The binder covers a largely hydrophobic patch on a bleomycin resistance protein from Achromobacter, where one face of a helix lies beside several strands. The adjoining loops contribute a tryptophan, prolines and a pair of aspartates.

Target sequence: MNFQITVSSIEPLLDALSEAGWPLYLAPEEKWYRSNAVELGVRQFLVQDPDGYLVRFSAKVGERKCWAAVVDK

The binder is an antibody Fv, with its heavy chain (HC) and light chain (LC) each numbered sequentially.

Starting design: VH: EVQLVESGGGLVQPGGSLRLSCAASGFSVLPYDIHWVRQAPGKGLEWVARIVPIFGRINYADSVKGRFTISADTSKNTAYLQMNSLRAEDTAVYYCARNLSKSTGDTFAYWGQGTLVTVSS VL: DIQMTQSPSSLSASVGDRVTITCRASQDISNYLAWYQQKPGKAPKLLIYSADSLQSGVPSRFSGSGSGTDFTLTISSLQPEDFATYYCQQSNSFPLTFGQGTKVEIK

A model of the two together, with the target as the first chain:
Amino acid sequence: MNFQITVSSIEPLLDALSEAGWPLYLAPEEKWYRSNAVELGVRQFLVQDPDGYLVRFSAKVGERKCWAAVVDK
Amino acid sequence: EVQLVESGGGLVQPGGSLRLSCAASGFSVLPYDIHWVRQAPGKGLEWVARIVPIFGRINYADSVKGRFTISADTSKNTAYLQMNSLRAEDTAVYYCARNLSKSTGDTFAYWGQGTLVTVSS
Amino acid sequence: DIQMTQSPSSLSASVGDRVTITCRASQDISNYLAWYQQKPGKAPKLLIYSADSLQSGVPSRFSGSGSGTDFTLTISSLQPEDFATYYCQQSNSFPLTFGQGTKVEIK
Repeated sequence: MNFQITVSSIEPLLDALSEAGWPLYLAPEEKWYRSNAVELGVRQFLVQDPDGYLVRFSAKVGERKCWAAVVDK
Repeated sequence: EVQLVESGGGLVQPGGSLRLSCAASGFSVLPYDIHWVRQAPGKGLEWVARIVPIFGRINYADSVKGRFTISADTSKNTAYLQMNSLRAEDTAVYYCARNLSKSTGDTFAYWGQGTLVTVSS
Repeated sequence: DIQMTQSPSSLSASVGDRVTITCRASQDISNYLAWYQQKPGKAPKLLIYSADSLQSGVPSRFSGSGSGTDFTLTISSLQPEDFATYYCQQSNSFPLTFGQGTKVEIK
């Protein structure tokens, strides 16, 4: 079971987790996801909570026009 | 340096409410296990509640479940214990405590100096 | 719930004595056992975590041993500052539970 938490910035969380000794499941990355006529950019990482649930922390970094944006009907 | 400072204790009648605060400095509460542990006068230690703020994971002792609520405000680097429907047996010094690290589990490496709650009928 | 039973409840000892305190868990807790020292009017202080690991800043005369259900805290040569109450605590499962305490007094 996965949880996603949207935050304003992931870097303070990464610093805090490192201090407390939490290993990451997925290292920080920047991903761009297609959403209609735009792409949404996020910085994100995954960590397992004490019960083994995967938790994704995600911060918006931008929005860009998908210039292959299609005329959908 | 790591410090935890409890406040909000006092004298209250049975059925009353108090809110305890645990102000942390020298570390962020966000990734650590923050606990409340209490000690009745002349008695041993009793674990009360735990929160892991970054995940919102919470556990309570059965004796307080439904009456006490643990929470954290990470912007203030502070944890709270809302105590409702207080009983005489809740009379104790309340300590907040932090775990050592993720790898050592819920071992209480850092403690505040405690705040006294007296519930007097 | 896991019950933690300490023995003895109190003891009297002299400076220089070897002191042994035992803690028994009502079920297997692996090595998820910590020891604390508490002096009157003060918060507890962590001595030993994970059954046998010495916390930073704790004198080497303190040691822990055991696994499963039976655990021991040993003070190899008791010092004047060691007269206190000692608690064991399991972190294997919630609710976290403490032993009832062992008071170490001057003889």

Every structure and outcome here is computed, so each verdict reflects a prediction about the interface and not a laboratory measurement. At the start, CDR-H1 lies along the target's helix, CDR-H2 reaches across to the strands and the acidic loop, and CDR-H3 meets the end of the helix.

The first variant is HC Y32S, in CDR-H1. The tyrosine rests against target Glu19 and Ala20 and forms a hydrogen bond with the Glu19 backbone. The variant is predicted to bind more weakly than the starting design, and it has no reliable placement on the target. Serine keeps a hydroxyl, but probably lacks the reach and surface to engage the helix.

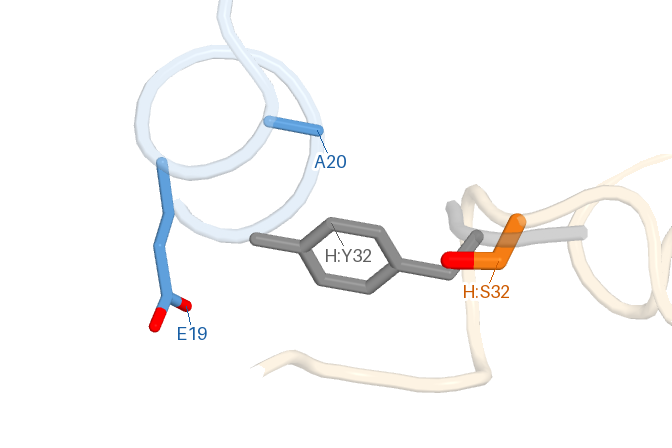
HC Y32S beside target Glu19 and Ala20, with the old side chain in gray, the new one in orange and target residues in blue. Throughout, dashed lines are the polar contacts of just the one model drawn; the description keeps to bonds found in a majority of the models.

HC P31M+I54F alters two loops. Pro31 in CDR-H1 sits on target Ala16, Leu17 and Ala20, with a backbone hydrogen bond to Trp22, while Ile54 in CDR-H2 contacts target Leu13, Leu17 and Phe57. The predicted effect is negative, and the binding geometry becomes uncertain. Both replacements are hydrophobic but larger, so crowding is plausible, though neither can be singled out.

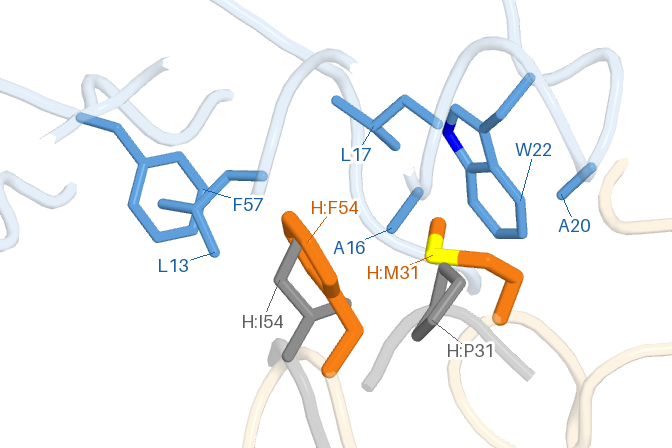
HC P31M+I54F with target Leu13, Ala16, Leu17, Ala20, Trp22 and Phe57.

HC F27L+Y32F shrinks a CDR-H1 residue that grazes target Glu19 and removes the hydroxyl from Tyr32, the partner of the Glu19 backbone. This variant ranks worse, with no dependable pose. Loss of the hydrogen bond could be responsible, but so could a change in how position 27 supports the loop.

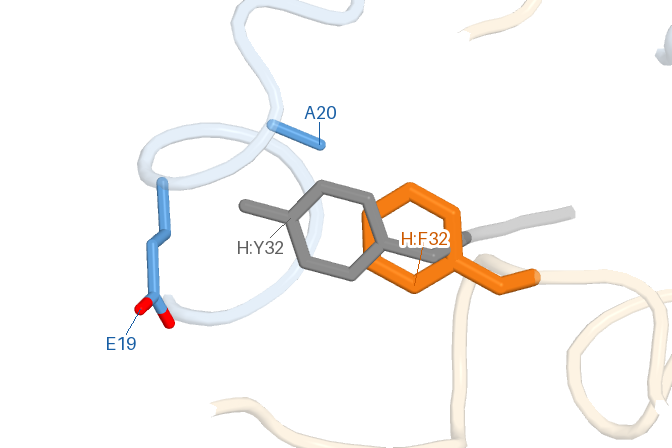
HC Y32F next to target Glu19 and Ala20.

In CDR-H2, HC R57K replaces an arginine that forms a salt bridge with target Asp49. The modelled interaction gets stronger, and the substitution is carried forward. Lys57 pairs with both Asp49 and Asp51 of the target and lies against Asp49 and Pro50. Since the charge is unchanged, the gain probably comes from the shorter side chain fitting the acidic loop better.

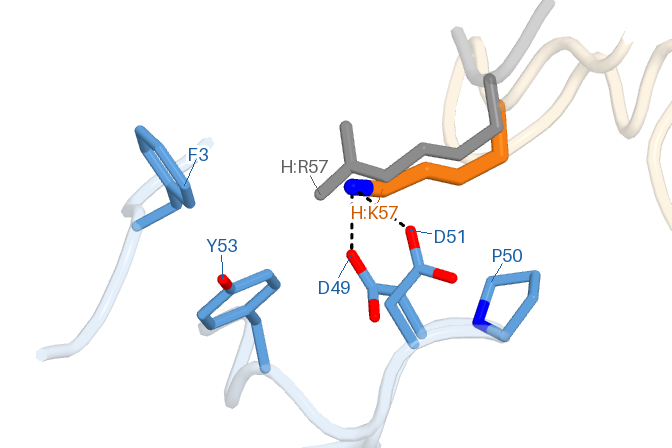
HC R57K among target Phe3, Asp49, Pro50, Asp51 and Tyr53.

HC F55V changes the CDR-H2 phenylalanine that nestles among target Trp22, Val47, Asp49, Pro50, Val55 and Phe57. It is predicted to bind far more weakly than the best design so far. No well-defined complex emerges. Valine is also nonpolar, but likely leaves empty much of the pocket that the ring fills.

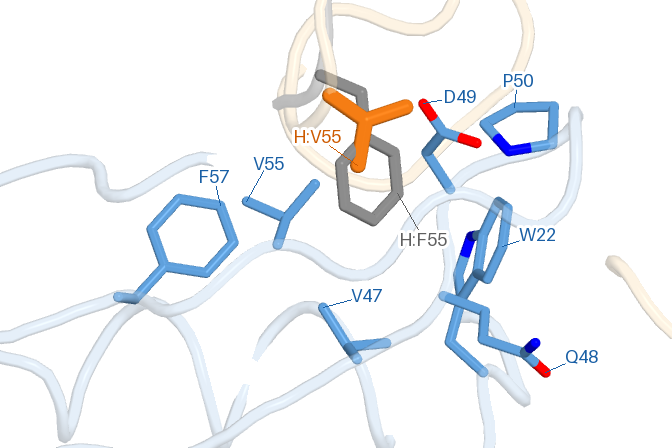
HC F55V, overlaid on the earlier pose, with target Trp22, Val47, Asp49, Pro50, Val55 and Phe57.

HC S101P puts proline in CDR-H3, where the serine only brushes target Ala20. The substitution is predicted to be neutral and is not kept. Proline makes the same marginal contact, and HC Lys57 gains some packing against target Asp51. Position 101 seems peripheral enough to accept a stiffer backbone.

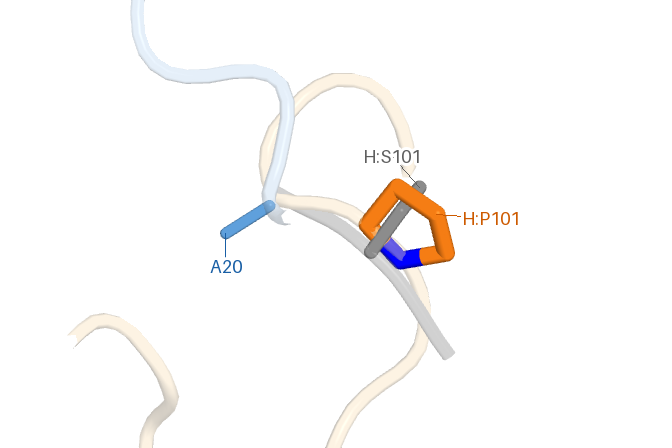
HC S101P near target Ala20.

HC S28T+K102Y pairs substitutions in CDR-H1 and CDR-H3. Ser28 has no consistent contact with the target, whereas Lys102 lies against target Gly21 and Trp22 and shares a backbone-to-backbone hydrogen bond with Ala20. The pair is predicted to be beneficial, and both join R57K in the best design so far. Thr28 makes a backbone hydrogen bond to target Glu19, and Tyr102 covers target Gly21, Trp22 and Pro23, without the bond to Ala20. Some packing is lost: HC Leu30 with target Leu13, HC Tyr32 with Glu19, and HC Lys57 with Pro50. An aromatic ring should suit a tryptophan and proline surface, but either substitution could account for the gain.

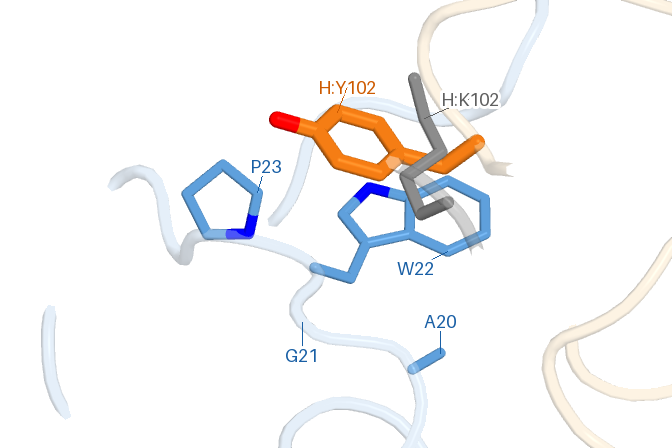
HC K102Y with target Ala20, Gly21, Trp22 and Pro23.

HC P31Y+D33N falls within CDR-H1, where Pro31 now rests on target Ala16 and Ala20 and Asp33 just reaches target Pro50. The modelled interaction gets much weaker, and the binder cannot be placed with confidence. Tyrosine may be too bulky so close to the helix, although its effect cannot be separated from that of D33N.

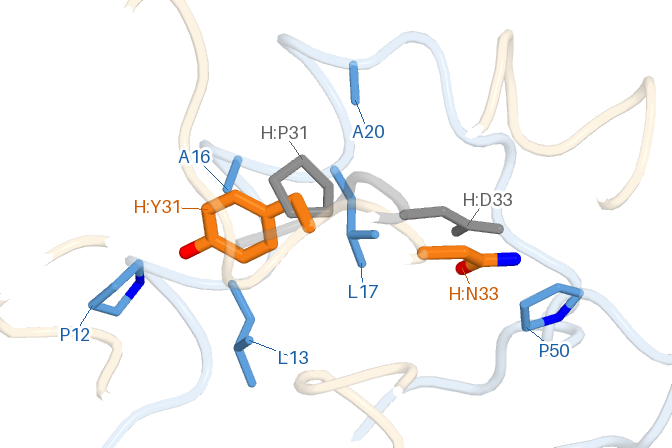
HC P31Y+D33N with target Pro12, Leu13, Ala16, Leu17, Ala20 and Pro50.

HC R50T+F55P replaces two CDR-H2 residues: Arg50, in light contact with target Pro50 and Asp51, and Phe55, in its pocket between target Trp22 and the strands. The predicted effect is strongly negative, leaving no trustworthy pose. As with F55V, losing the ring is a likely cause. Proline may also distort the loop, and threonine removes a positive charge near the aspartates.

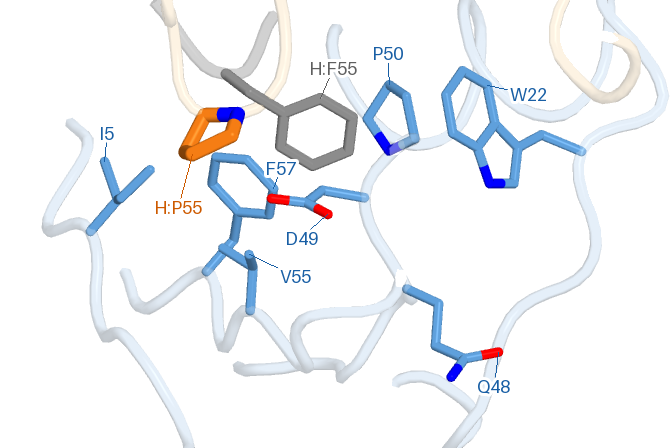
HC F55P, overlaid on the earlier pose, with target residues including Trp22, Asp49, Pro50, Val55 and Phe57.

HC Y32K revisits the CDR-H1 tyrosine, which at this stage leans on target Ala20 alone. The variant ranks worse. Lysine scarcely reaches Ala20, suggesting that a flexible, charged chain covers this small nonpolar spot less well than the ring does, even with target Glu19 nearby.

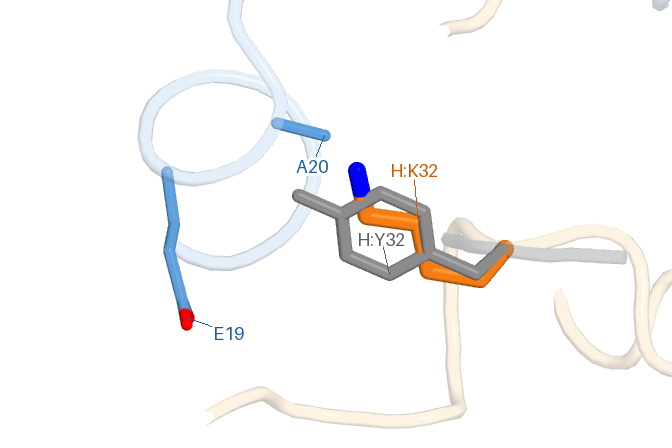
HC Y32K beside target Glu19 and Ala20.

HC Y32I exchanges the same tyrosine over target Ala20 for a branched, nonpolar residue. It is predicted to be deleterious. Isoleucine only skims Ala20, and the backbone hydrogen bond between HC Thr28 and target Glu19 disappears. Hydrophobicity alone appears insufficient here, and tyrosine's shape may help position the surrounding loop.

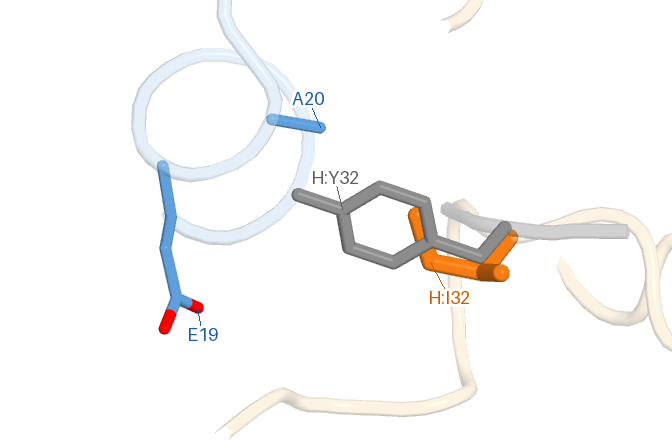
HC Y32I beside target Glu19 and Ala20.

HC D33L removes the charge from the CDR-H1 position at the fringe of target Pro50. This variant is predicted to bind far more tightly and becomes the best design so far. Leu33 packs against both Trp22 and Pro50 of the target. These rings offer little to a carboxylate, so leucine probably adds hydrophobic contact while avoiding the cost of burying a charge. The gain comes even though HC Asp106 now lies near the similarly charged target Asp51.

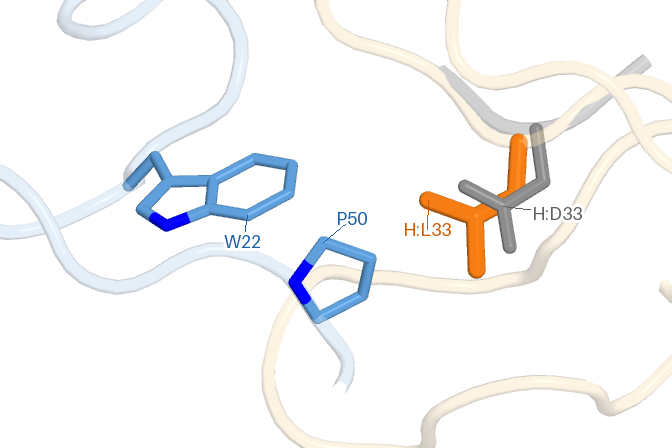
HC D33L with target Trp22 and Pro50.

HC I54D places an aspartate where the CDR-H2 isoleucine meets target Leu13 and Leu17. It ranks far worse, and no convincing binding mode is found. The likely reason is that a carboxylate would have to shed water against leucines that cannot offer it a polar side-chain partner.

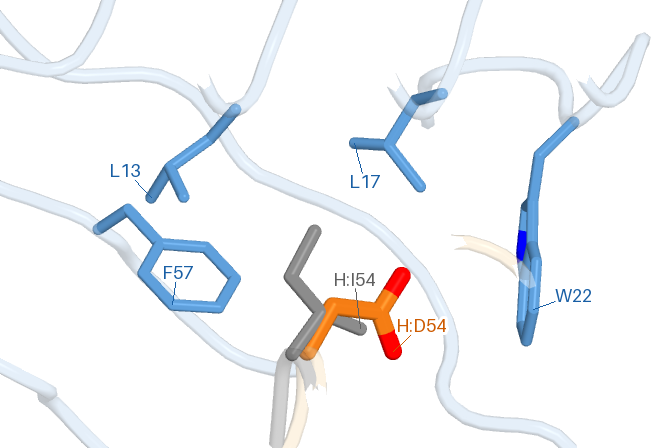
HC I54D, overlaid on the earlier pose, with target Leu13, Leu17, Trp22 and Phe57.

HC P31A + LC S91D involves both chains. HC Pro31 contacts target Ala16, Leu17 and Ala20, while LC Ser91 in CDR-L3 has no lasting contact with the target. The combination is predicted to be strongly deleterious. The binder shifts, leaving Ala31 in faint contact with target Ala16, and LC Asp91 finds no steady partner on the target. These contacts alone do not reveal which substitution drives the shift.

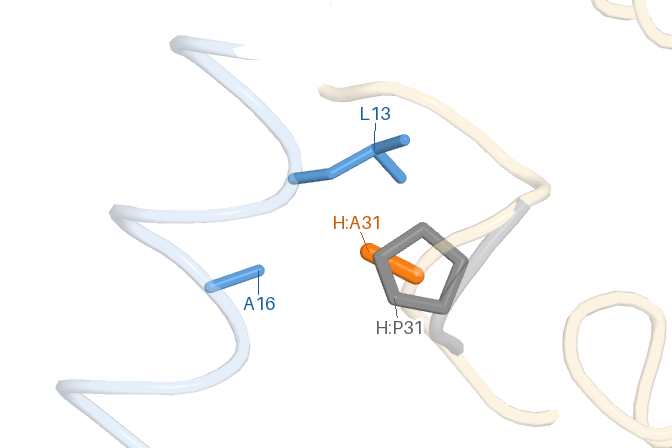
HC P31A near target Leu13 and Ala16, with the earlier binder overlaid on the variant's pose.

HC I54L swaps the isoleucine on target Leu13 and Leu17 for its isomer. The modelled interaction gets much weaker. Leu54 keeps Leu17 but trades Leu13 for target Phe57. HC Tyr32 regains its packing and hydrogen bond with target Glu19, and HC Val52 reaches Trp22. However, HC Leu33 loses target Trp22 and Pro50, and HC Arg50 loses a salt bridge to Asp51. Moving one branch point apparently reseats the neighbouring loops at the expense of more valuable contacts.

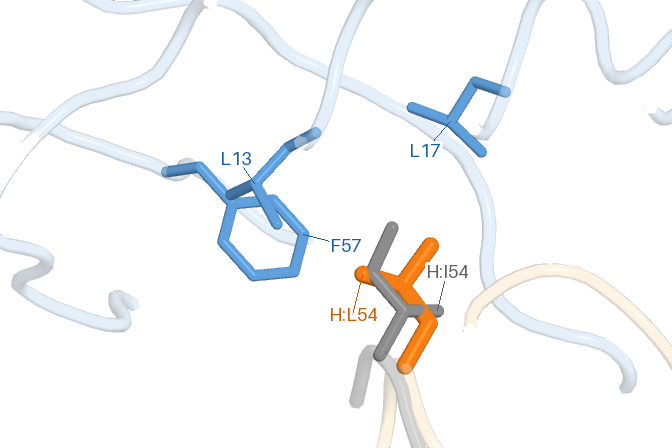
HC I54L with target Leu13, Leu17 and Phe57.

HC P31V substitutes a residue of similar size for the proline on target Ala16, Leu17 and Ala20. Predicted binding is about the same, so proline stays. Valine touches the same residues, while HC Ile54 gains target Phe57 and HC Leu30 loses Ala16. A compact nonpolar side chain seems to matter more here than proline's rigidity.

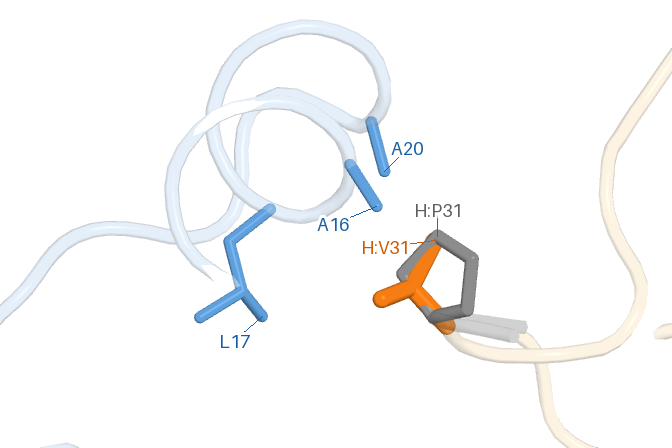
HC P31V against target Ala16, Leu17 and Ala20.

HC T28Y enlarges a CDR-H1 residue that now makes only glancing contact with target Glu19. The predicted effect is negative. Tyrosine does little more than brush target Ala16 and Glu19. Elsewhere, HC Pro31 gains a backbone hydrogen bond to target Trp22, HC Tyr32 contacts Glu19 and HC Ile54 contacts Phe57, but HC Leu30 leaves Ala16 and HC Leu33 leaves Trp22 and Pro50. As with I54L, the loss of Leu33 packing may outweigh the additions.

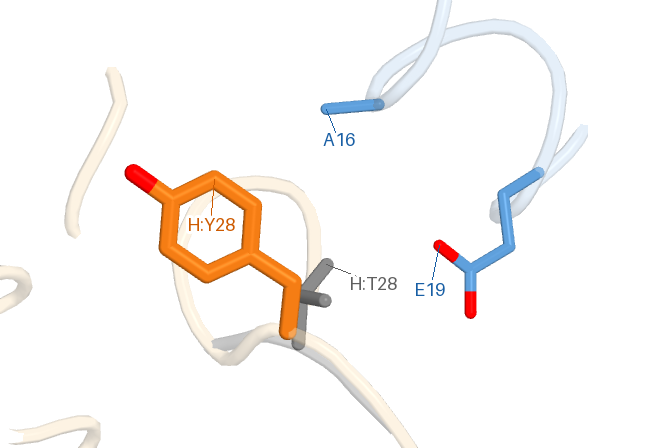
HC T28Y near target Ala16 and Glu19.

HC P31A, this time alone, trims the residue lying on target Ala16, Leu17 and Ala20. It is predicted to be neutral and is not adopted. Alanine retains Ala16 and Leu17, which apparently suffices. The large loss seen with HC P31A + LC S91D therefore points to the light-chain aspartate, either by itself or in combination with the alanine.

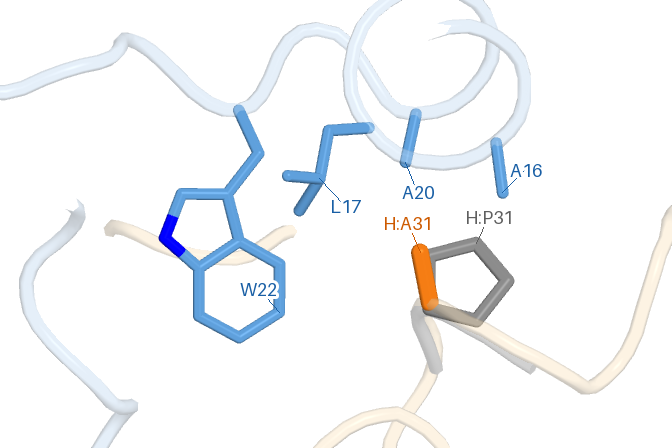
HC P31A with target Ala16, Leu17, Ala20 and Trp22.

The best design overall is HC S28T+D33L+R57K+K102Y, with the light chain unchanged. It is predicted to bind far more tightly than the starting design, and its interface is modelled with confidence.

Final design: VH: EVQLVESGGGLVQPGGSLRLSCAASGFTVLPYLIHWVRQAPGKGLEWVARIVPIFGKINYADSVKGRFTISADTSKNTAYLQMNSLRAEDTAVYYCARNLSYSTGDTFAYWGQGTLVTVSS VL: DIQMTQSPSSLSASVGDRVTITCRASQDISNYLAWYQQKPGKAPKLLIYSADSLQSGVPSRFSGSGSGTDFTLTISSLQPEDFATYYCQQSNSFPLTFGQGTKVEIK

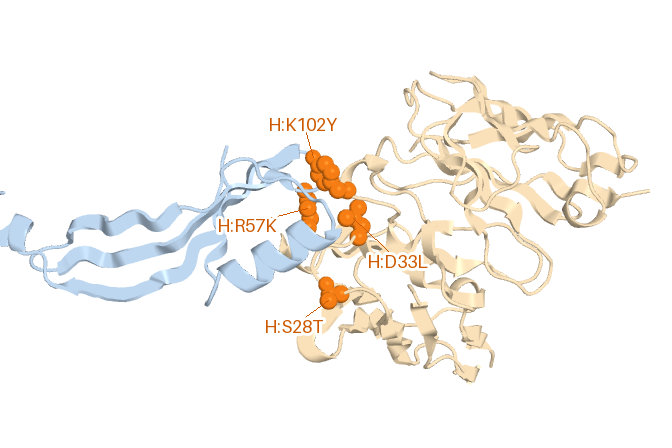
The whole final complex, with the target in pale blue, the binder in pale orange and the side chains of HC S28T+D33L+R57K+K102Y as orange spheres.

Against this target, the predictions favor a closely fitted hydrophobic core built from the heavy chain. It needs an aromatic ring at HC 55, between target Trp22 and the strands, isoleucine at HC 54 against target Leu13 and Leu17, and leucine at HC 33 against target Trp22 and Pro50. Along the helix, HC 31 can be proline, valine or alanine, while tyrosine fares best of the residues tried at HC 32. At the acidic loop, the predictions favor positive charge, with HC Lys57 bridging target Asp49 and Asp51 and HC Arg50 also pairing with Asp51. HC Tyr102, over target Trp22 and Pro23, and HC Thr28 are favored as a pair.

The predictions disfavor removing the ring at HC 55, adding charge or changing the branching at HC 54, and placing tyrosine at HC 28. Bulky residues at HC 31 and aspartate at LC 91 also look risky, though that evidence comes from combined substitutions. New contacts elsewhere are not predicted to pay off when HC Leu33 loses its packing on target Trp22 and Pro50.